Replacements in a minibinder against a YqcC-like domain-containing protein

The target was a YqcC-like domain-containing protein from Gammaproteobacteria.

Target sequence: MASHHQIESLLIDLEASLRNSGLWAAESPGAEALASTEPFAVDTMPLQGWLQFIFIPRMRVLLEAGAPMPANCAVLPVAQEAFDSVNRDLFAVIASLDKLISEA

Starting binder sequence: NSSRNYLMHFFSMPLSHMEEFKSIVRGARNGMPKEETIKSFEKLRSEVKVPQLKEYYQTYIEVVKRQ

The predicted pose of the binder on its target:
Amino acid sequence: MASHHQIESLLIDLEASLRNSGLWAAESPGAEALASTEPFAVDTMPLQGWLQFIFIPRMRVLLEAGAPMPANCAVLPVAQEAFDSVNRDLFAVIASLDKLISEA
Amino acid sequence: NSSRNYLMHFFSMPLSHMEEFKSIVRGARNGMPKEETIKSFEKLRSEVKVPQLKEYYQTYIEVVKRQ
């Protein structure tokens, strides 16, 4: 029952928050980095890279497909460990995404 | 539910798995037959070892069957 439109809107907000925090990269980390099978691609990129190059694009595929949302999204705890606590707007967007995706 | 992170398992699958998922989704939107769509998702499901992600694909297959 999650609103796919609300999730899509939050993905836009997530990009904006990453840009405003100076965490949005101009260049892709390359095909090998994107092929990581580790959680959060922790072996090949920082968390903001995973958000920009894996999470956002793959969420958009799921939304485009009208696919059922996979339950249990918990990105916020990882973000709180990875990012400085001054990133309040970024944490708020991630918290909202975790909630809406998990409730889907 | 609350202690599991299905989404992380889905996004940790190989890139080729995700590309195949995209291809099936686009094919289904462009008129691929229901039976072929189901068969293709069953193949993806067979590549998954995590039970929760297998259940995700089974749920999607059931949605397709009801259409």

All structures and outcomes were computed rather than measured, with each effect judged by comparing predicted interfaces.

1. For the binder mutant Asn5Ser, predicted target affinity was similar to that of the starting design. Asn5, in the loop before the binder's first helix, only grazed target Ala71 and Asn72. Serine made a backbone hydrogen bond with Asn72, while binder Phe21 gained contact with target Ala65 and binder Pro14 left target Thr37. The exchange brought no net benefit, so the starting sequence remained the working design.

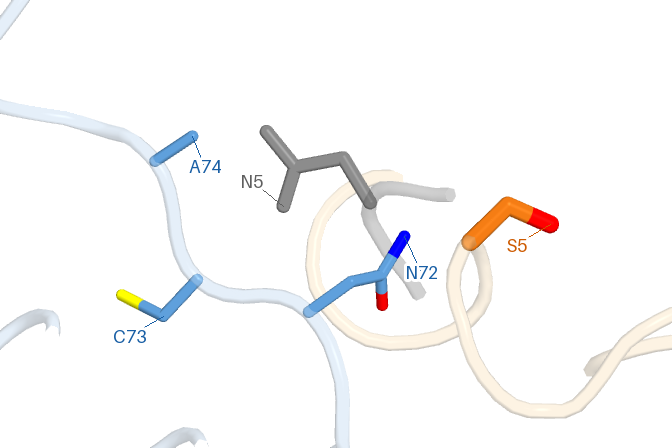
Asn5Ser beside target Asn72, Cys73 and Ala74, with the old side chain gray, the new one orange and target residues blue. Only one of the repeated predictions is pictured each time, with dashes for its possible hydrogen bonds; the description keeps to bonds found in a majority of the models.

2. The Phe11Ala mutant was predicted to lose affinity for the target. From the first helix, Phe11 had nestled among target Trp50, Ile54, Phe55, Arg58 and Met59, with a backbone hydrogen bond to Arg58. The mutant could not be placed reliably and was dropped. A methyl group was probably too small to fill this largely hydrophobic pocket.

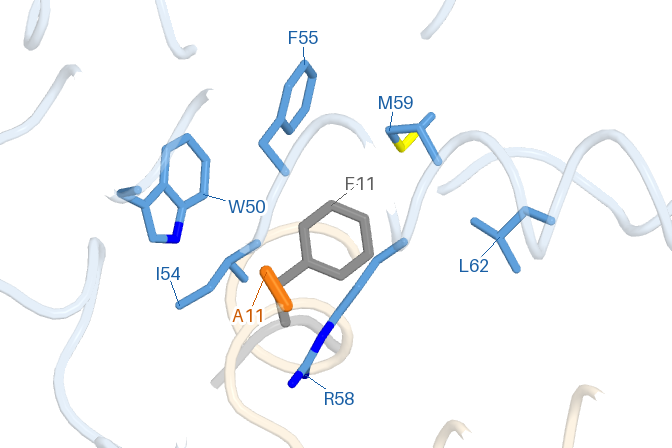
Phe11Ala among target Trp50, Ile54, Phe55, Arg58 and Met59.

3. Asn1Thr/Ser12Asn appeared inconsequential for predicted binding. At the binder's tip, Asn1 had brushed target Asn72, and threonine found no lasting partner. In the first helix, Ser12 had skimmed the target loop from Ser36 to Pro39. Asparagine rested against Thr37 of that loop, but binder Pro14 lost the same partner, perhaps cancelling any gain. Neither replacement was kept.

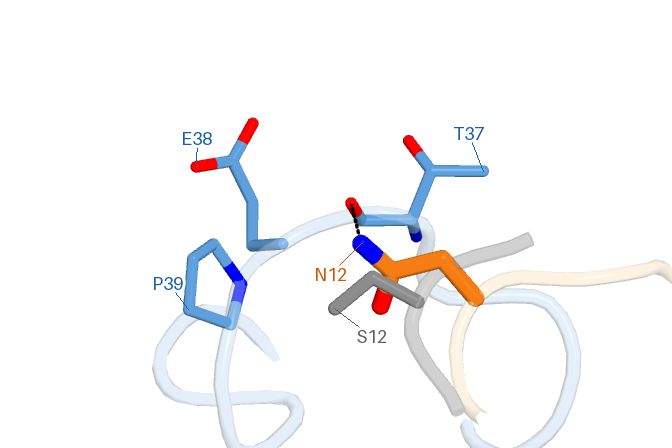
Ser12Asn beside target Thr37, Glu38 and Pro39.

4. The Ser12Lys mutant of the binder lost affinity in the prediction and was set aside. Serine had lain close to target Glu38, so a positive charge might have seemed suitable, but no dependable arrangement of the complex emerged. The long side chain may have been hard to accommodate beside the loop.

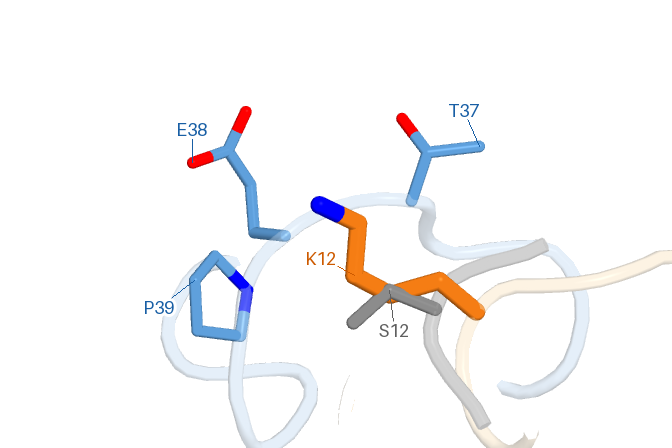
Ser12Lys beside target Thr37, Glu38 and Pro39.

5. Introducing Asn5Asp gave no shift in modelled binding. Aspartate gave up the faint contacts with target Ala71 and Asn72, while binder Phe21 again reached target Ala65. This loop position apparently contributed little and could tolerate a negative charge. The working design was unchanged.

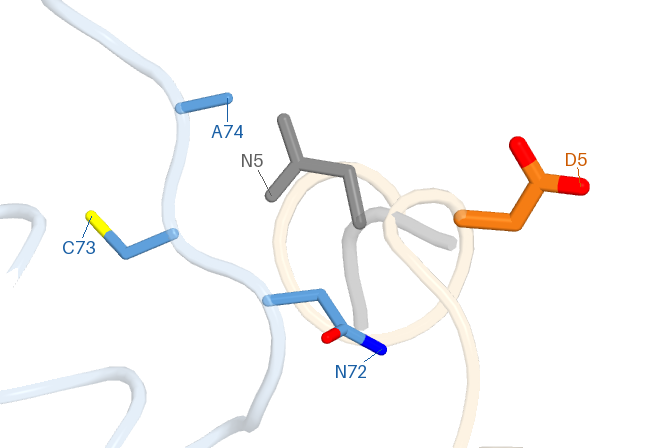
Asn5Asp near target Asn72, Cys73 and Ala74.

6. For Phe10Tyr, predicted target affinity was lower than that of the working design. Phe10, in the first helix, had leaned on target Leu62, a natural pairing of nonpolar groups. With the added hydroxyl the binder's placement became uncertain, leaving no contacts to explain the decline. Phenylalanine stayed.

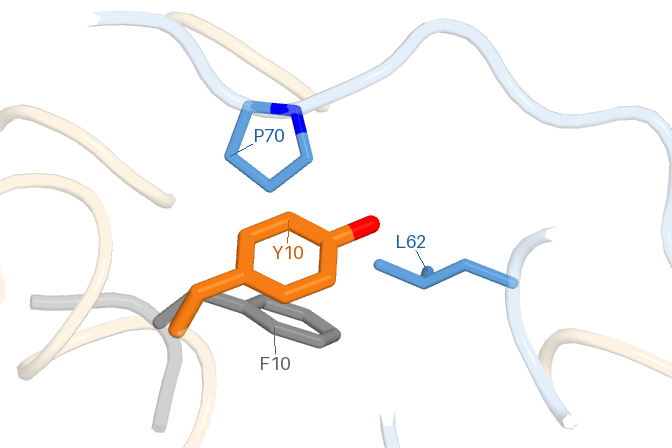
Phe10Tyr with target Leu62 and Pro70.

7. The Asn5Ser/Leu15Arg mutant was expected to keep the affinity of the working design. This time Ser5 held no stable contact. Leu15, in the second helix, had lightly met target Leu34, Ala35 and Arg58, and arginine was similarly loose against Leu34 and Arg58. Both binder positions seemed peripheral, and neither replacement was carried forward.

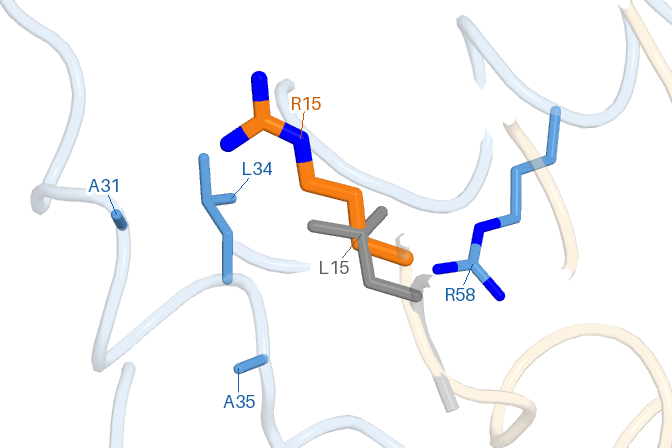
Leu15Arg near target Ala31, Leu34, Ala35 and Arg58.

8. Phe11Leu appeared beneficial to predicted binding. Leucine retained the contacts with target Trp50, Phe55 and Arg58, including the backbone hydrogen bond. It gave up target Ile54 and Met59, and binder Tyr60 lost target Pro68, so added contact did not explain the gain. A branched aliphatic side chain may simply have fitted the pocket more comfortably than a rigid ring. This mutant became the working design.

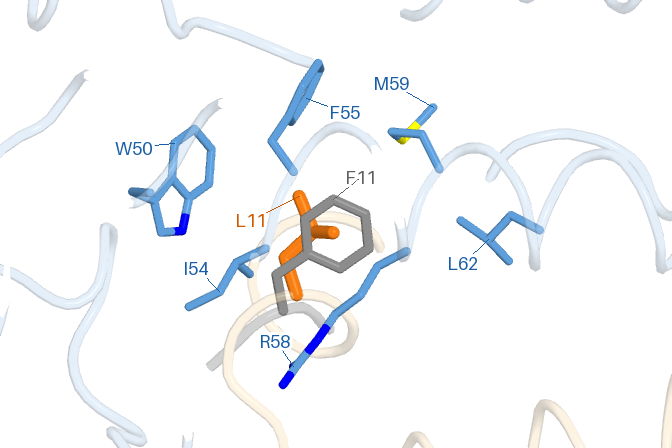
Phe11Leu among target Trp50, Ile54, Phe55, Arg58 and Met59.

9. The Leu11Met mutant of the binder kept its computed affinity. Methionine preserved leucine's contacts and also reached target Met59. The pocket thus seemed to accept either medium-sized hydrophobic side chain, and with no advantage to the change, leucine stayed.

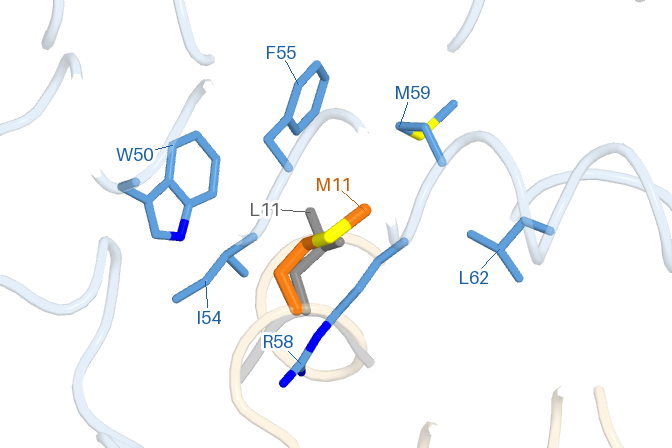
Leu11Met among target Trp50, Phe55, Arg58 and Met59.

10. Introducing Asn5His/Met8Phe brought a large decline in modelled binding. Asn5 had only skirted target Pro70, Asn72 and Cys73, whereas Met8, in the first helix, had pressed against target Phe40 and Trp50. The mutant yielded no trustworthy complex and was discarded. A stiff ring may have crowded a space that suited flexible methionine, although histidine could have shared the blame.

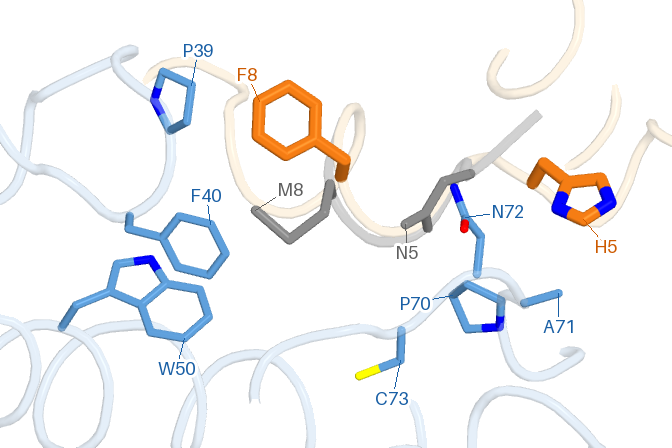
Asn5His/Met8Phe with target Phe40, Trp50, Pro70, Asn72 and Cys73.

11. For Leu11Ala/Val25Lys, predicted target affinity was far lower than that of the working design. Leu11 had occupied the pocket at target Trp50 and Phe55, and Val25, in the second helix, had lain against target Glu64 and Ala65. The mutant could not be positioned with confidence and was rejected. An underfilled pocket would agree with the Phe11Ala result, but the effect of lysine was not isolated.

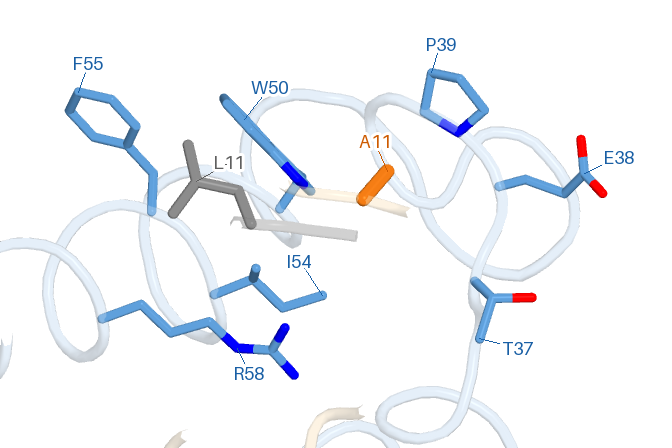
Leu11Ala, laid onto the earlier design's pose, with target Trp50, Ile54, Phe55 and Arg58.

12. The Lys22Phe mutant was predicted to lose affinity for the target. Lys22, in the second helix, had rested on target Val61, and phenylalanine touched Arg58 as well. However, binder Phe21 lost target Val61, binder Val25 lost target Glu64, and binder Tyr60 traded packing against target Ala65 for Pro68. The ring seemingly made room at its neighbours' expense, and lysine was retained.

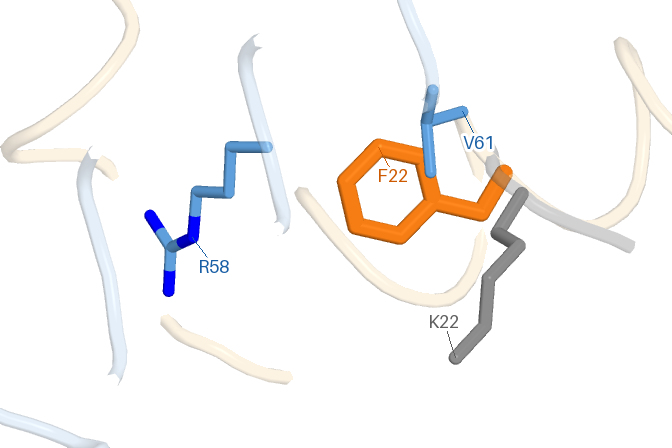
Lys22Phe beside target Arg58 and Val61.

13. Leu7Val appeared detrimental to predicted binding. From the first helix, leucine had reached target Met59, Pro70 and Cys73. Valine kept Pro70 and Cys73 and formed a hydrogen bond between its backbone and that of target Ala71, but fell short of Met59. Its shorter reach, and perhaps its weaker preference for helices, probably outweighed the new bond. Leucine was kept.

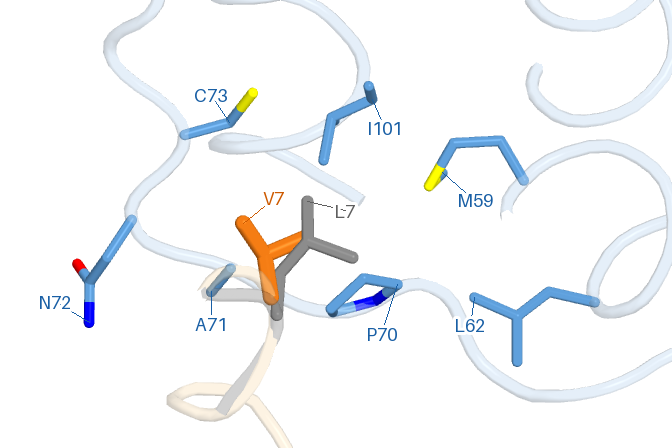
Leu7Val with target Met59, Pro70, Ala71 and Cys73.

14. The Met18Phe mutant of the binder gained a great deal of predicted affinity. In the working design, Met18 of the second helix had contacted only target Arg58, whereas phenylalanine spanned Arg58 and Val61. The broad ring plausibly covered the arginine's hydrocarbon stem and the valine together and, unlike the ring at position 22, cost no contacts elsewhere. Met18Phe joined Phe11Leu in the working design.

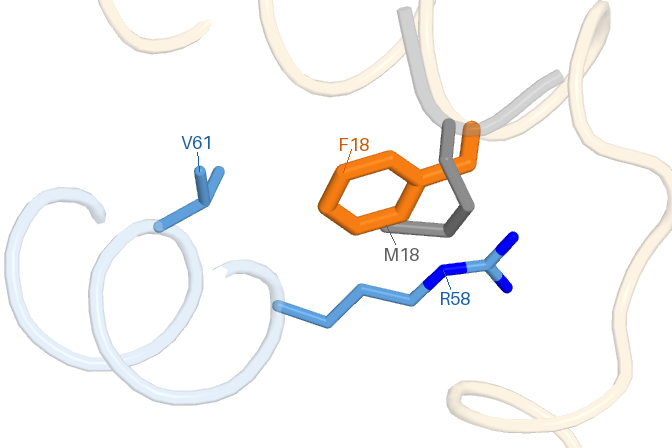
Met18Phe beside target Arg58 and Val61.

15. Introducing Ser12Phe/Val25Leu produced a decline in modelled binding. Phe12 settled against target Pro39 and Phe40, and binder Leu7 and Met8 picked up contacts too. Along the second helix, however, Leu25 kept target Ala65 but lost Val61 and Glu64, binder Phe21 left target Val61, and binder Arg26 lost its salt bridge to target Glu64. These losses probably outweighed the gains, though either replacement could have caused them. Both were dropped.

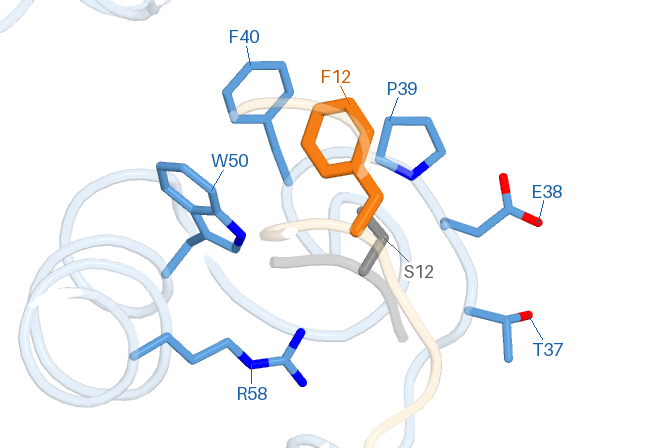
Ser12Phe with target Thr37, Glu38, Pro39 and Phe40.

16. For Phe10Tyr/Tyr60Leu, predicted target affinity was higher than that of the working design. Tyr10 lay against target Arg58 and Leu62 and hydrogen-bonded to their backbones. In the fourth helix, Leu60 still touched target Ala65 and Ala67, without the old tyrosine's hydrogen bond to Ala65. Binder Tyr6 gained target Met69 and a hydrogen bond to the backbone of target Pro68, while target Met59 passed from binder Leu7 to Leu11. Phe10Tyr alone had lowered the starting design's predicted affinity, so its effect may have depended on Leu11, Phe18 or Leu60, or the gain may have come from Tyr60Leu. The pair entered the working design together.

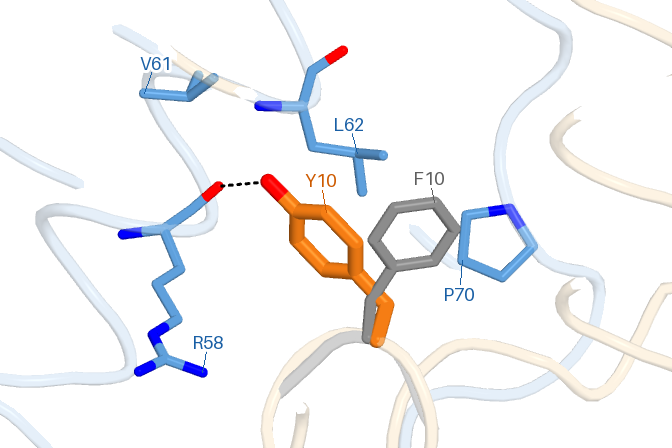
Phe10Tyr with target Arg58, Val61, Leu62 and Pro70.

17. The Leu11Glu/Tyr56Val mutant was expected to lose much of its affinity for the target. Glu11 kept target Trp50 and the backbone hydrogen bond to Arg58 but lost Phe55 and Met59. In the fourth helix, Val56 no longer reached target Leu62 or Ala67, and the binder shifted on the target. Burying a charge and removing an aromatic support were both likely costs, and the pair was rejected.

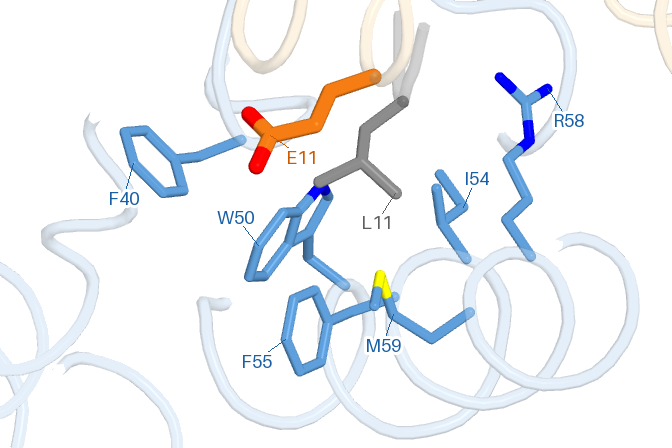
Leu11Glu among target Trp50, Phe55, Arg58 and Met59.

18. Arg29Asn appeared to make no difference to predicted binding. Arg29, in the second helix, had leaned on target Glu64, whereas asparagine hydrogen-bonded to that residue's backbone. Binder Arg4 also gained target Pro70 and Ala71. The new interactions seemed to stand in for the old, and arginine stayed.

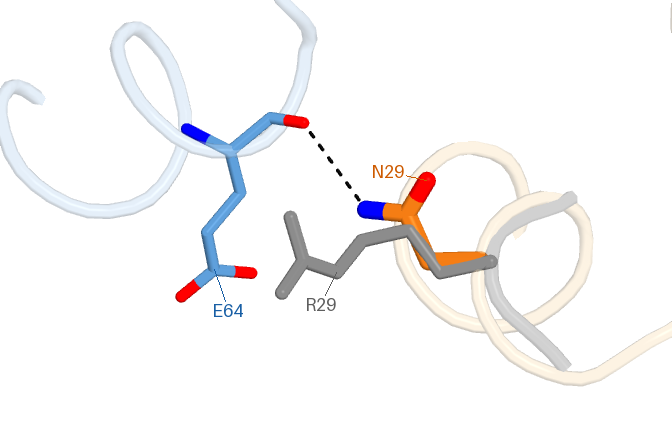
Arg29Asn beside target Glu64.

19. The Tyr10Ile/Leu11Gly mutant of the binder suffered a large loss of computed affinity. Ile10 still touched target Leu62 but lacked tyrosine's hydrogen bond to it and its packing against target Arg58. Gly11 kept its backbone hydrogen bond to Arg58 but offered no side chain to target Trp50, Phe55 or Met59. The empty pocket probably mattered, and glycine may also have loosened the helix, though the replacements were not tested separately. Neither was kept.

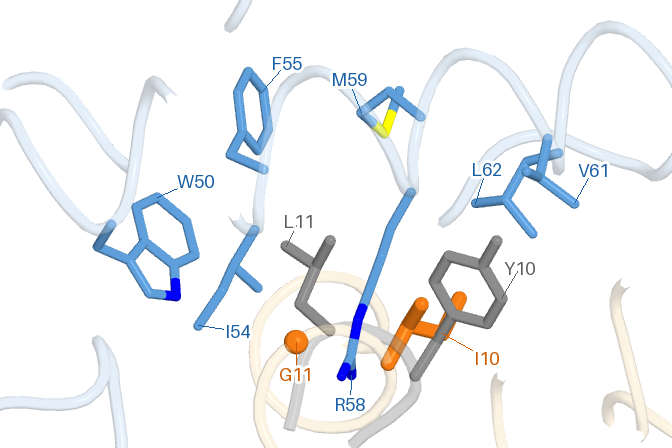
Tyr10Ile/Leu11Gly with target Trp50, Phe55, Arg58, Met59 and Leu62.

The best design overall carried Phe10Tyr/Phe11Leu/Met18Phe/Tyr60Leu. It was predicted to bind far better than the start, with a confidently modelled interface.

Final binder sequence: NSSRNYLMHYLSMPLSHFEEFKSIVRGARNGMPKEETIKSFEKLRSEVKVPQLKEYYQTLIEVVKRQ

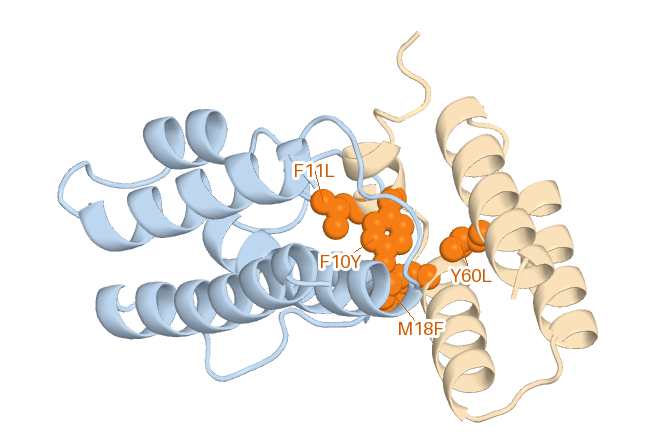
The whole final complex, with the target pale blue, the binder pale orange and the side chains of Phe10Tyr/Phe11Leu/Met18Phe/Tyr60Leu as orange spheres.

Against this target, the predictions favored a first helix bearing well-fitted hydrophobic side chains. Binder position 11 did best with leucine or methionine in the pocket at target Trp50, Phe55 and Met59. Position 7 preferred leucine to valine beside target Pro70 and Cys73, and methionine remained the supported choice at position 8, against target Phe40 and Trp50. Tyrosine at position 10, bonding to the target backbone, was favored in a design that also held Leu11, Phe18 and Leu60, but not in the starting sequence.

On the second helix, the predictions strongly favored phenylalanine at position 18, across target Arg58 and Val61. Binder Phe21, Lys22, Val25 and Arg26 continued the interface along target Val61, Glu64 and Ala65. From the fourth helix, aromatic Tyr56 and aliphatic Leu60 covered target Leu62, Ala65 and Ala67. Binder positions 1, 5, 15 and 29 accepted some polar replacements without benefit.

The predictions argued against alanine at binder position 11, lysine at 12 and phenylalanine at 22. On the weaker evidence of paired replacements, they also disfavored glycine or glutamate at 11, phenylalanine at 8 or 12, isoleucine at 10, longer side chains at 25 and valine at 56. Overall, they favored side chains that filled the target's hydrophobic surfaces without displacing their neighbours.